# Designing a minibinder for N-sulphoglucosamine sulphohydrolase C-terminal domain-containing protein

Target sequence: MKGAELPSRPLFWEHGGSRAVYQDDWKLVADGVSKPWELYNLADDPTEQKDLSEKLPERADALKLRWETWAQKNNVLPLRGRGGK

Starting binder sequence: QNRFEKLLAEVARAYFSVMEKAREKGNIEAERAAKGALNIVSKALEEESEELLKIALSLYKKLEKILQ

The predicted pose of the binder on its target:
Amino acid sequence: MKGAELPSRPLFWEHGGSRAVYQDDWKLVADGVSKPWELYNLADDPTEQKDLSEKLPERADALKLRWETWAQKNNVLPLRGRGGK
Amino acid sequence: QNRFEKLLAEVARAYFSVMEKAREKGNIEAERAAKGALNIVSKALEEESEELLKIALSLYKKLEKILQ
Repeated sequence: MKGAELPSRPLFWEHGGSRAVYQDDWKLVADGVSKPWELYNLADDPTEQKDLSEKLPERADALKLRWETWAQKNNVLPLRGRGGK
Repeated sequence: QNRFEKLLAEVARAYFSVMEKAREKGNIEAERAAKGALNIVSKALEEESEELLKIALSLYKKLEKILQ
């Protein structure tokens, strides 16, 4: 792991309308085209039981924008849901 | 430090606010402009540039004002 002052490069994905970004043990995920984003700290919560998106809105917002810029650059949008949504 | 990430969060809030308002008002040109400016955000992320984030923020704030 790089030093605490140097964030890792994010990892992005999209599949069937589900989308995620992972950086420095943080995971932002939306499990479907119409699903809201959820934020998890995998270091403290590896089974993703505690959504922190409302408690940590600045972190969630920054990750959302990182995902959006990646999605635009890679022609991911518009999203298509598996099975019609 | 957190300064870059705090600025990125400000840009994100402005971007998503513009997108919501543009779609609500049916302003296709504002929506297109907001999406186009993501190229500046992408470059800011690649270069870790606070200056480019400030440029993007200024742009989104102007779009917010237009959409009032």

Structures and outcomes alike are computed, not measured: each effect comes from comparing how predicted interfaces score.

## The surface around target Leu65 and Thr69

What happens when the binder takes phenylalanine 16 to tyrosine and leucine 38 to valine? Phe16, on its first helix, rests against target Lys64; Leu38, on its second, meets target Thr69 and Gln72.

Result: The design scores below the starting binder, which remains the incumbent, the design to build on. No reliable complex emerges, but the added hydroxyl or shorter valine may disturb nonpolar packing.

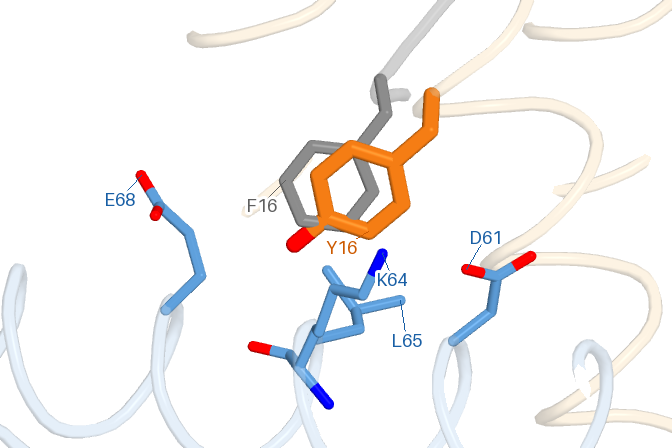
Phenylalanine 16 to tyrosine near target Lys64 and Glu68, with the old side chain gray, the new one orange and target residues blue. In every panel, a dashed line is a polar contact in that particular model; the text counts only contacts that most of the models share.

How do alanine 12 to methionine and valine 41 to isoleucine fare? Both binder residues touch target Leu65, with Ala12 also meeting target Asp61 and Val41 target Thr69.

Result: The pair underperforms the incumbent in silico. Its placement is uncertain; both replacements add bulk where space may be limited.

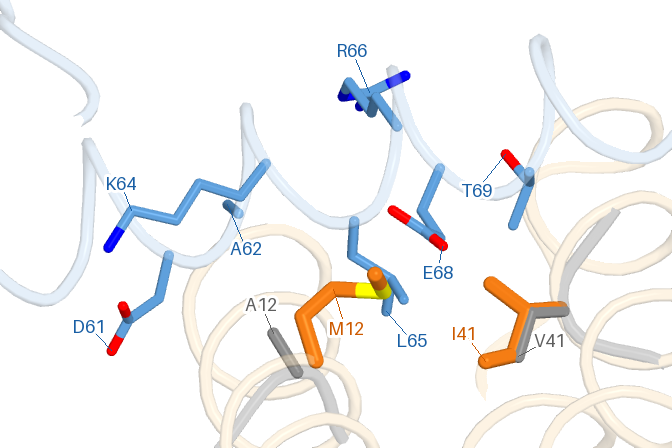
Alanine 12 to methionine and valine 41 to isoleucine, overlaid on the earlier pose near target Asp61, Leu65 and Thr69.

What about lysine 25 to glutamine with serine 42 to glycine? Binder Lys25 has no consistent target contact, while Ser42 grazes target Thr69 and Lys73.

Result: This design comes out far ahead in the prediction and becomes the incumbent. Gln25 finds no partner, Gly42 grazes only target Thr69, and binder Leu38 and Val41 stop packing against that threonine. Removing serine's side chain might let the helices settle together, but the contacts do not explain the gain, and neither replacement is tested alone.

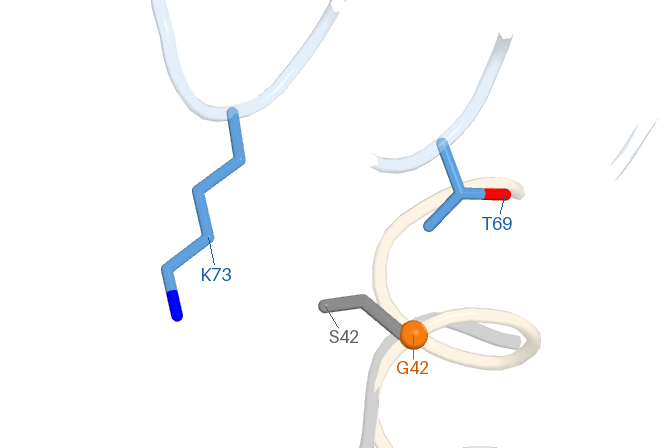
Serine 42 to glycine beside target Thr69 and Lys73.

## The central patch and its charged borders

Do asparagine 2 to serine, lysine 43 to arginine and lysine 54 to asparagine matter? None of these binder residues touches the target consistently.

Result: The design is far inferior to the incumbent by the score. It docks uncertainly, and the earlier contacts offer no explanation.

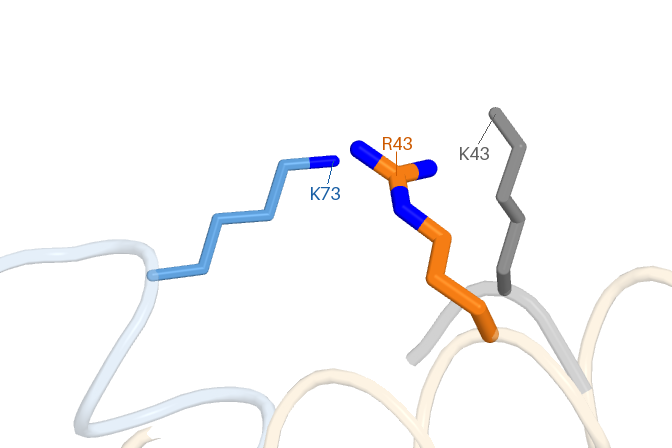
Lysine 43 to arginine, overlaid on the earlier pose near target Lys73.

What follows from arginine 13 to threonine, methionine 19 to tryptophan, arginine 23 to serine and valine 41 to alanine? Binder Arg13 brushes target Glu58 and Asp61, Val41 meets target Leu65, and the others lack regular partners.

Result: The combination scores far below the incumbent, without a dependable fit. Losing a positive charge near acidic residues, or nonpolar cover over the leucine, could contribute.

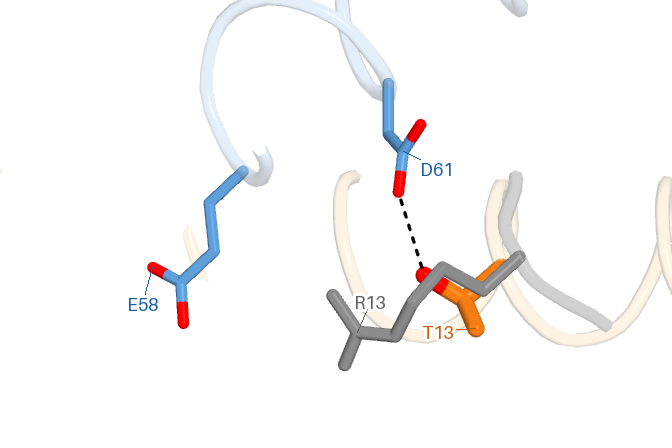
Arginine 13 to threonine near target Glu58 and Asp61.

How does the binder respond to glutamate 5 to serine, leucine 38 to threonine, valine 41 to serine and glutamate 48 to histidine? Glu5 forms a salt bridge with target Arg66, Leu38 lies against target Glu68 and Gln72, and Val41 against target Leu65. Loop residue Glu48 has no lasting contact.

Result: It falls far behind in the prediction, its position unresolved. Small polar side chains probably suit the packing sites poorly, and serine cannot keep the salt bridge.

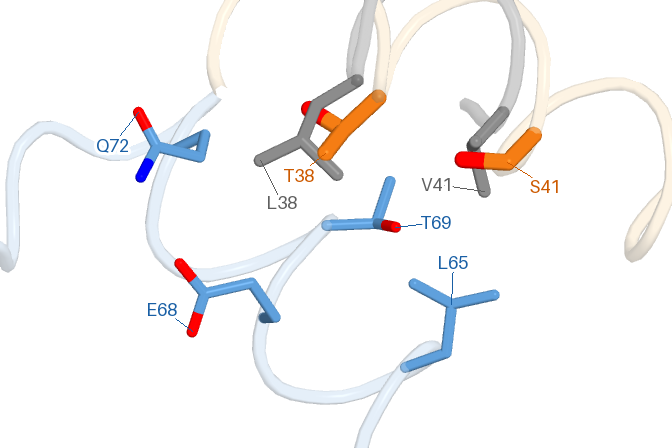
Leucine 38 to threonine and valine 41 to serine near target Leu65, Glu68 and Gln72.

What do lysine 6 to proline and glutamate 46 to aspartate do? Binder Lys6 sits in the first helix without a target partner; Glu46 forms a salt bridge with target Lys73.

Result: The design underperforms heavily in silico and yields no trustworthy complex. Proline may distort the helix, while aspartate keeps the charge but may lack the reach.

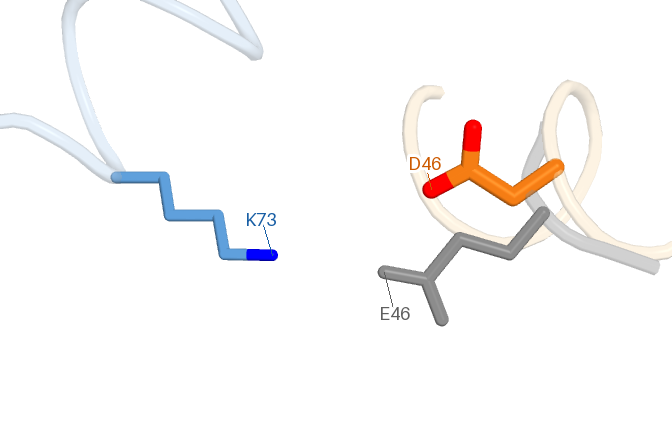
Glutamate 46 to aspartate, overlaid on the earlier pose beside target Lys73.

Where do leucine 8 to tyrosine and arginine 13 to tyrosine lead? Binder Leu8 nestles against target Ala62 and Arg66, and Arg13 skims target Glu58 and Asp61.

Result: The pair scores far below the incumbent. The new contacts are unknown, but one ring may crowd leucine's site while the other removes a complementary charge.

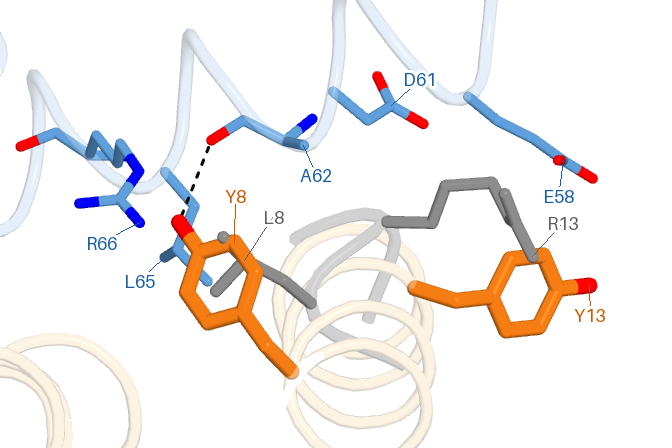
Leucine 8 to tyrosine and arginine 13 to tyrosine near target Glu58, Asp61, Ala62 and Arg66.

What comes of phenylalanine 4 to tryptophan, phenylalanine 16 to leucine and leucine 45 to phenylalanine? Binder Phe4 brushes target Arg66, Phe16 covers target Lys64 and Glu68, and Leu45 meets target Arg66 and Thr69.

Result: By the score, this design is greatly inferior, with no settled arrangement. All three positions stay hydrophobic, which suggests that shape matters too.

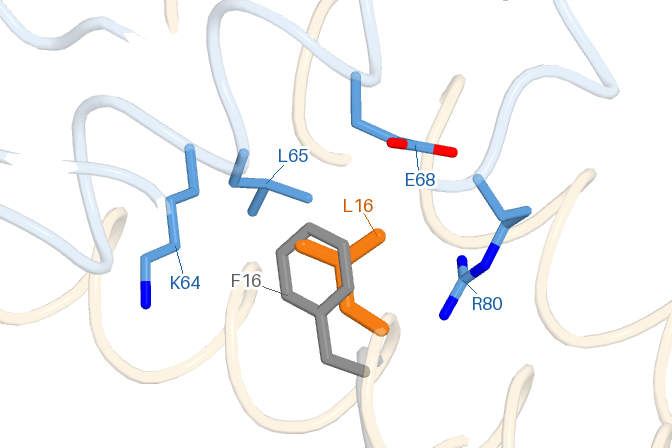
Phenylalanine 16 to leucine, overlaid on the earlier pose near target Lys64 and Glu68.

What if the replacements are leucine 8 to tryptophan, phenylalanine 16 to histidine, methionine 19 to tryptophan and glycine 42 to asparagine? Binder Leu8 contacts target Ala62 and Arg66, Phe16 contacts target Lys64 and Glu68, Gly42 grazes target Thr69, and Met19 has no regular partner.

Result: The prediction puts this design far behind and cannot place it reliably. Extra bulk at 8 or 42, or a more polar ring at 16, may be responsible.

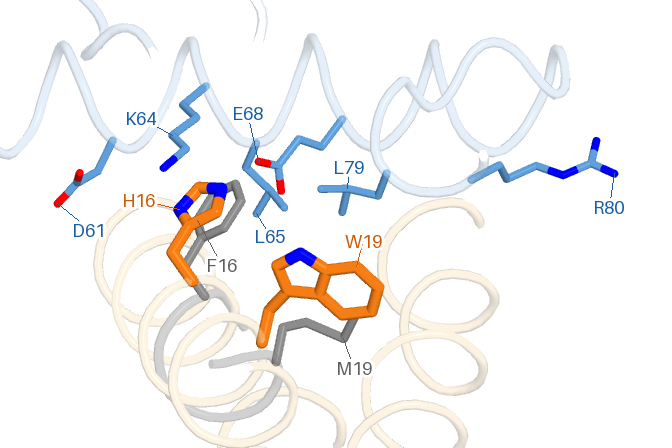
Phenylalanine 16 to histidine and methionine 19 to tryptophan near target Lys64, Glu68 and Arg80.

How do arginine 13 to leucine and leucine 38 to glutamate compare with the incumbent? Binder Arg13 lightly touches target Glu58 and Asp61; Leu38 leans on target Glu68 and Gln72.

Result: They underperform it by a wide margin in silico. The geometry is uncertain, but both make the binder more negative near target carboxylates, so repulsion is plausible.

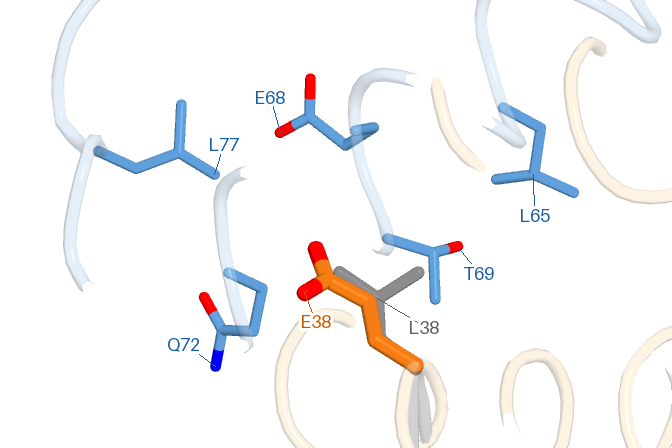
Leucine 38 to glutamate, overlaid on the earlier pose near target Glu68 and Gln72.

What is the effect of glutamate 5 to aspartate, alanine 12 to leucine, arginine 23 to isoleucine and leucine 45 to glutamine? Binder Glu5 pairs with target Arg66, Ala12 faces target Asp61 and Leu65, and Leu45 meets target Arg66 and Thr69. Arg23 lacks a consistent contact.

Result: The design scores far below the incumbent and has no clear docking position. Leucine may overfill position 12, as methionine may have, though the shortened acid or polar glutamine could also matter.

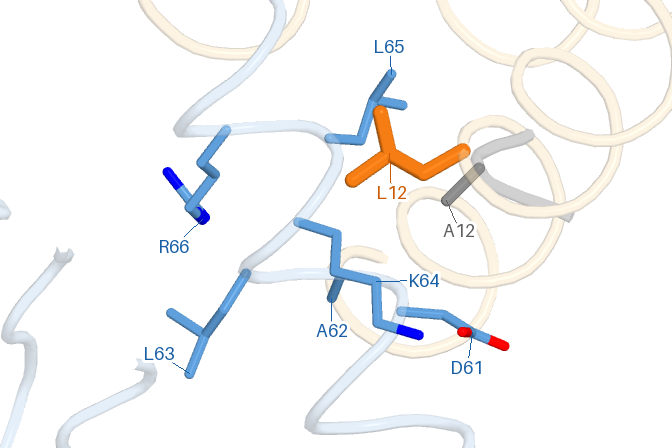
Alanine 12 to leucine, overlaid on the earlier pose near target Asp61 and Leu65.

## The binder's amino terminus and facing helices

What happens with glutamine 1 to asparagine and glutamate 20 to arginine? Binder Gln1 just reaches target Arg59, and Glu20 has no stable target partner.

Result: The pair comes out far behind in the prediction, without a credible complex. Such sparse contacts do not account for the loss.

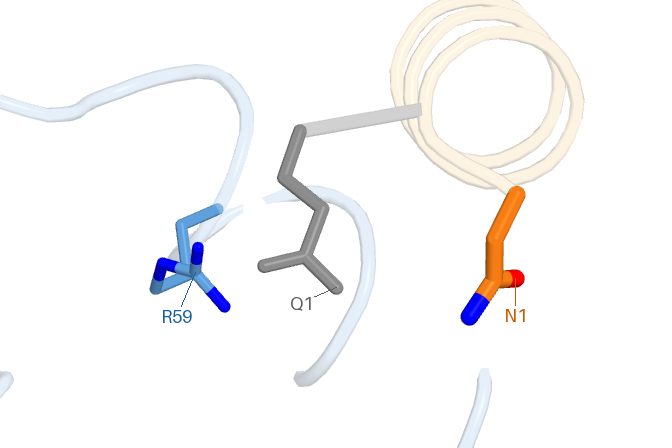
Glutamine 1 to asparagine, overlaid on the earlier pose beside target Arg59.

How about alanine 9 to serine, lysine 35 to serine and leucine 38 to methionine? Binder Ala9 sits against target Glu58, Lys35 brushes target Gln72, and Leu38 meets target Glu68 and Gln72.

Result: This design is much inferior by the score, and its contacts cannot be trusted. Serines may weaken the helices, and flexible methionine may fit less snugly than leucine.

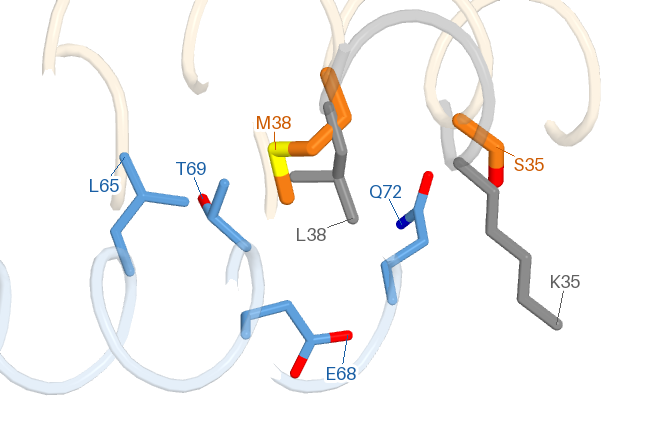
Leucine 38 to methionine and lysine 35 to serine near target Glu68 and Gln72.

What do alanine 12 to phenylalanine, tyrosine 15 to isoleucine, glutamate 20 to threonine and leucine 38 to isoleucine produce? Binder Ala12 touches target Asp61 and shares target Leu65 with Tyr15. Leu38 meets target Glu68 and Gln72, while Glu20 has no regular contact.

Result: The combination greatly underperforms in silico, with an ill-defined interface. Crowding at 12 is again plausible, as is a poor fit from isoleucine's branching near the backbone.

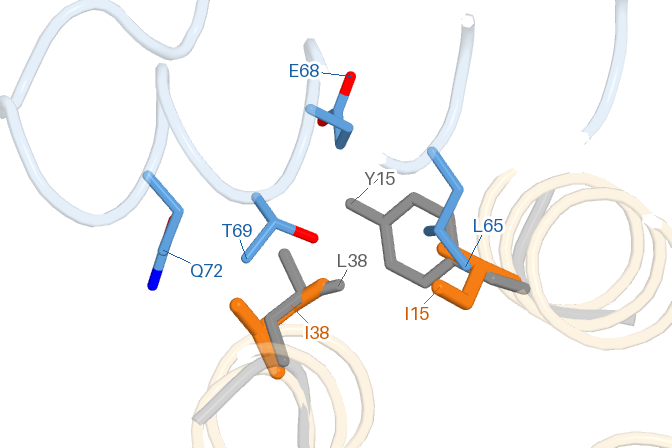
Leucine 38 to isoleucine and tyrosine 15 to isoleucine, overlaid on the earlier pose near target Leu65, Glu68 and Gln72.

Where do phenylalanine 16 to glutamate and methionine 19 to histidine leave the binder? Phe16 lies along target Lys64 and Glu68; Met19 makes no persistent contact.

Result: It scores far below the incumbent, in no definite orientation. Glutamate could pair with the target lysine, but it gives up the ring's nonpolar surface and may repel the target glutamate.

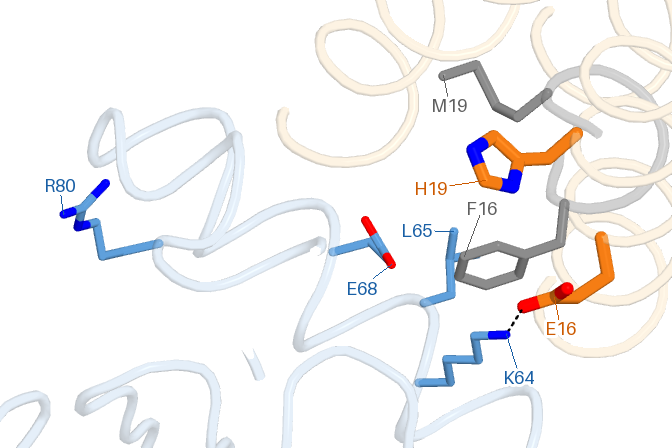
Phenylalanine 16 to glutamate and methionine 19 to histidine near target Lys64, Glu68 and Arg80.

What follows from glutamine 1 to methionine, asparagine 2 to arginine and leucine 52 to glycine? Binder Gln1 skims target Arg59, while neither Asn2 nor third-helix Leu52 engages the target consistently.

Result: The design is superior by the score, and all three replacements carry forward. Met1 lies against target Glu58 and Arg59, Arg2 grazes target Pro7, and binder Phe16 loses its packing against target Glu68. Methionine may help by covering the nonpolar stems of charged side chains, though its effect is not isolated.

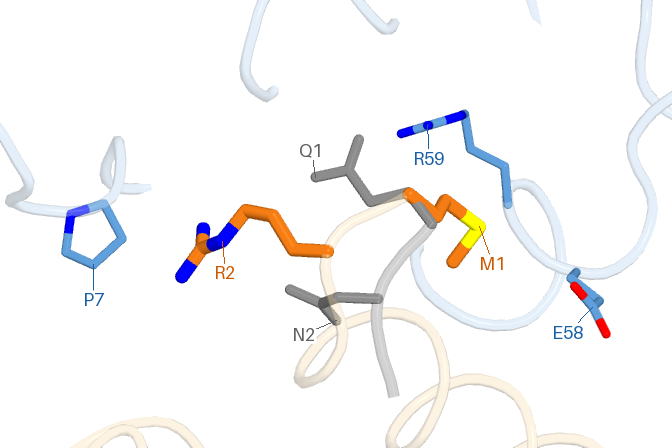
Glutamine 1 to methionine and asparagine 2 to arginine near target Pro7, Glu58 and Arg59.

How do arginine 2 to lysine, leucine 8 to phenylalanine, phenylalanine 16 to tyrosine and leucine 45 to methionine fare? Binder Arg2 brushes target Pro7, and Leu8 meets target Ala62, Leu65 and Arg66. Phe16 rests on target Lys64, and Leu45 on target Arg66 and Thr69.

Result: They come out far behind the incumbent in the prediction, with no reliable placement. Even chemically conservative replacements may upset closely fitted sites.

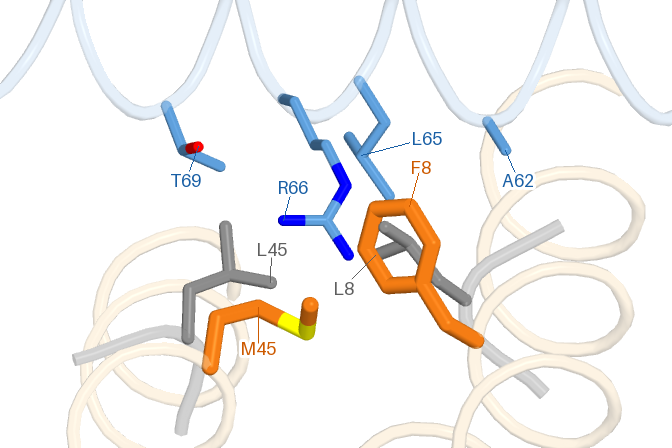
Leucine 8 to phenylalanine and leucine 45 to methionine near target Ala62, Leu65, Arg66 and Thr69.

What about arginine 2 to serine, tyrosine 15 to alanine, tyrosine 60 to phenylalanine and isoleucine 66 to glutamate? Binder Arg2 grazes target Pro7, and Tyr15 covers target Leu65 and Glu68. Tyr60 and Ile66, on the binder's third helix, lack regular target partners.

Result: This design outperforms the incumbent in silico and replaces it. Ser2 has no lasting contact and Ala15 only brushes target Leu65, but binder Phe16 gains packing against target Asp61 and Leu65. Removing the neighboring ring may let Phe16 settle closer, although any of the replacements could contribute.

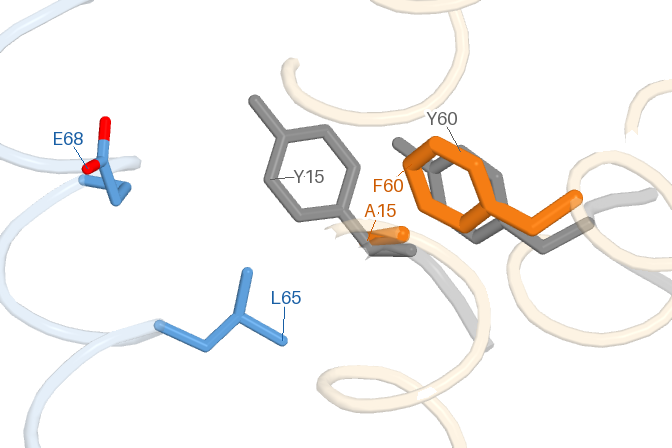
Tyrosine 15 to alanine and tyrosine 60 to phenylalanine, shown with target Leu65 and Glu68.

## The whole interface

That last design is the best overall and scores far above the starting binder.

Its sequence: MSRFEKLLAEVARAAFSVMEKAREQGNIEAERAAKGALNIVGKALEEESEEGLKIALSLFKKLEKELQ

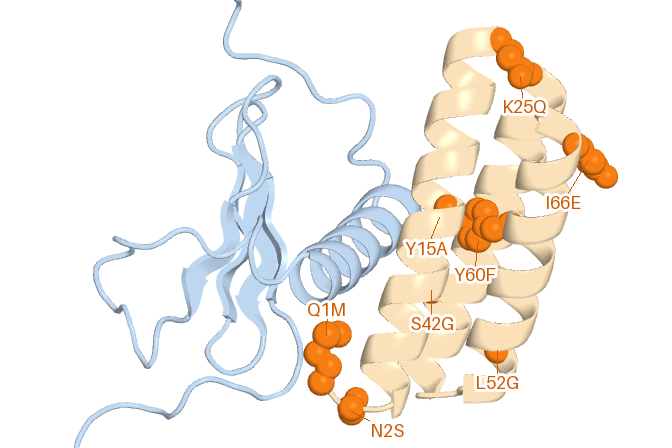
The final complex, with the target pale blue, the binder pale orange and side chains that differ from the start as orange spheres.

The predictions favor a closely fitted nonpolar face around target Leu65, built from binder Leu8, Val11, Ala12, Phe16 and Val41. Binder Leu38 and Leu45 extend it over target Thr69, while Met1 and Ala9 cover the end near target Glu58. Polar contacts hold the other end: binder Asn39 and the backbone of Lys35 hydrogen-bond to target Gln72, and Glu46 forms a salt bridge with target Lys73.

The favored binder keeps small residues at 9, 12 and 42, leucines at 8, 38 and 45, valine at 41 and phenylalanine at 16; position 15 needs no ring. Because replacements always come in groups, each preference is an inference. With that caution, the predictions favor avoiding aromatics at 8, bulk at 12, polar side chains at 16, 38, 41 and 45, a shortened acid at 46, and proline within the first helix.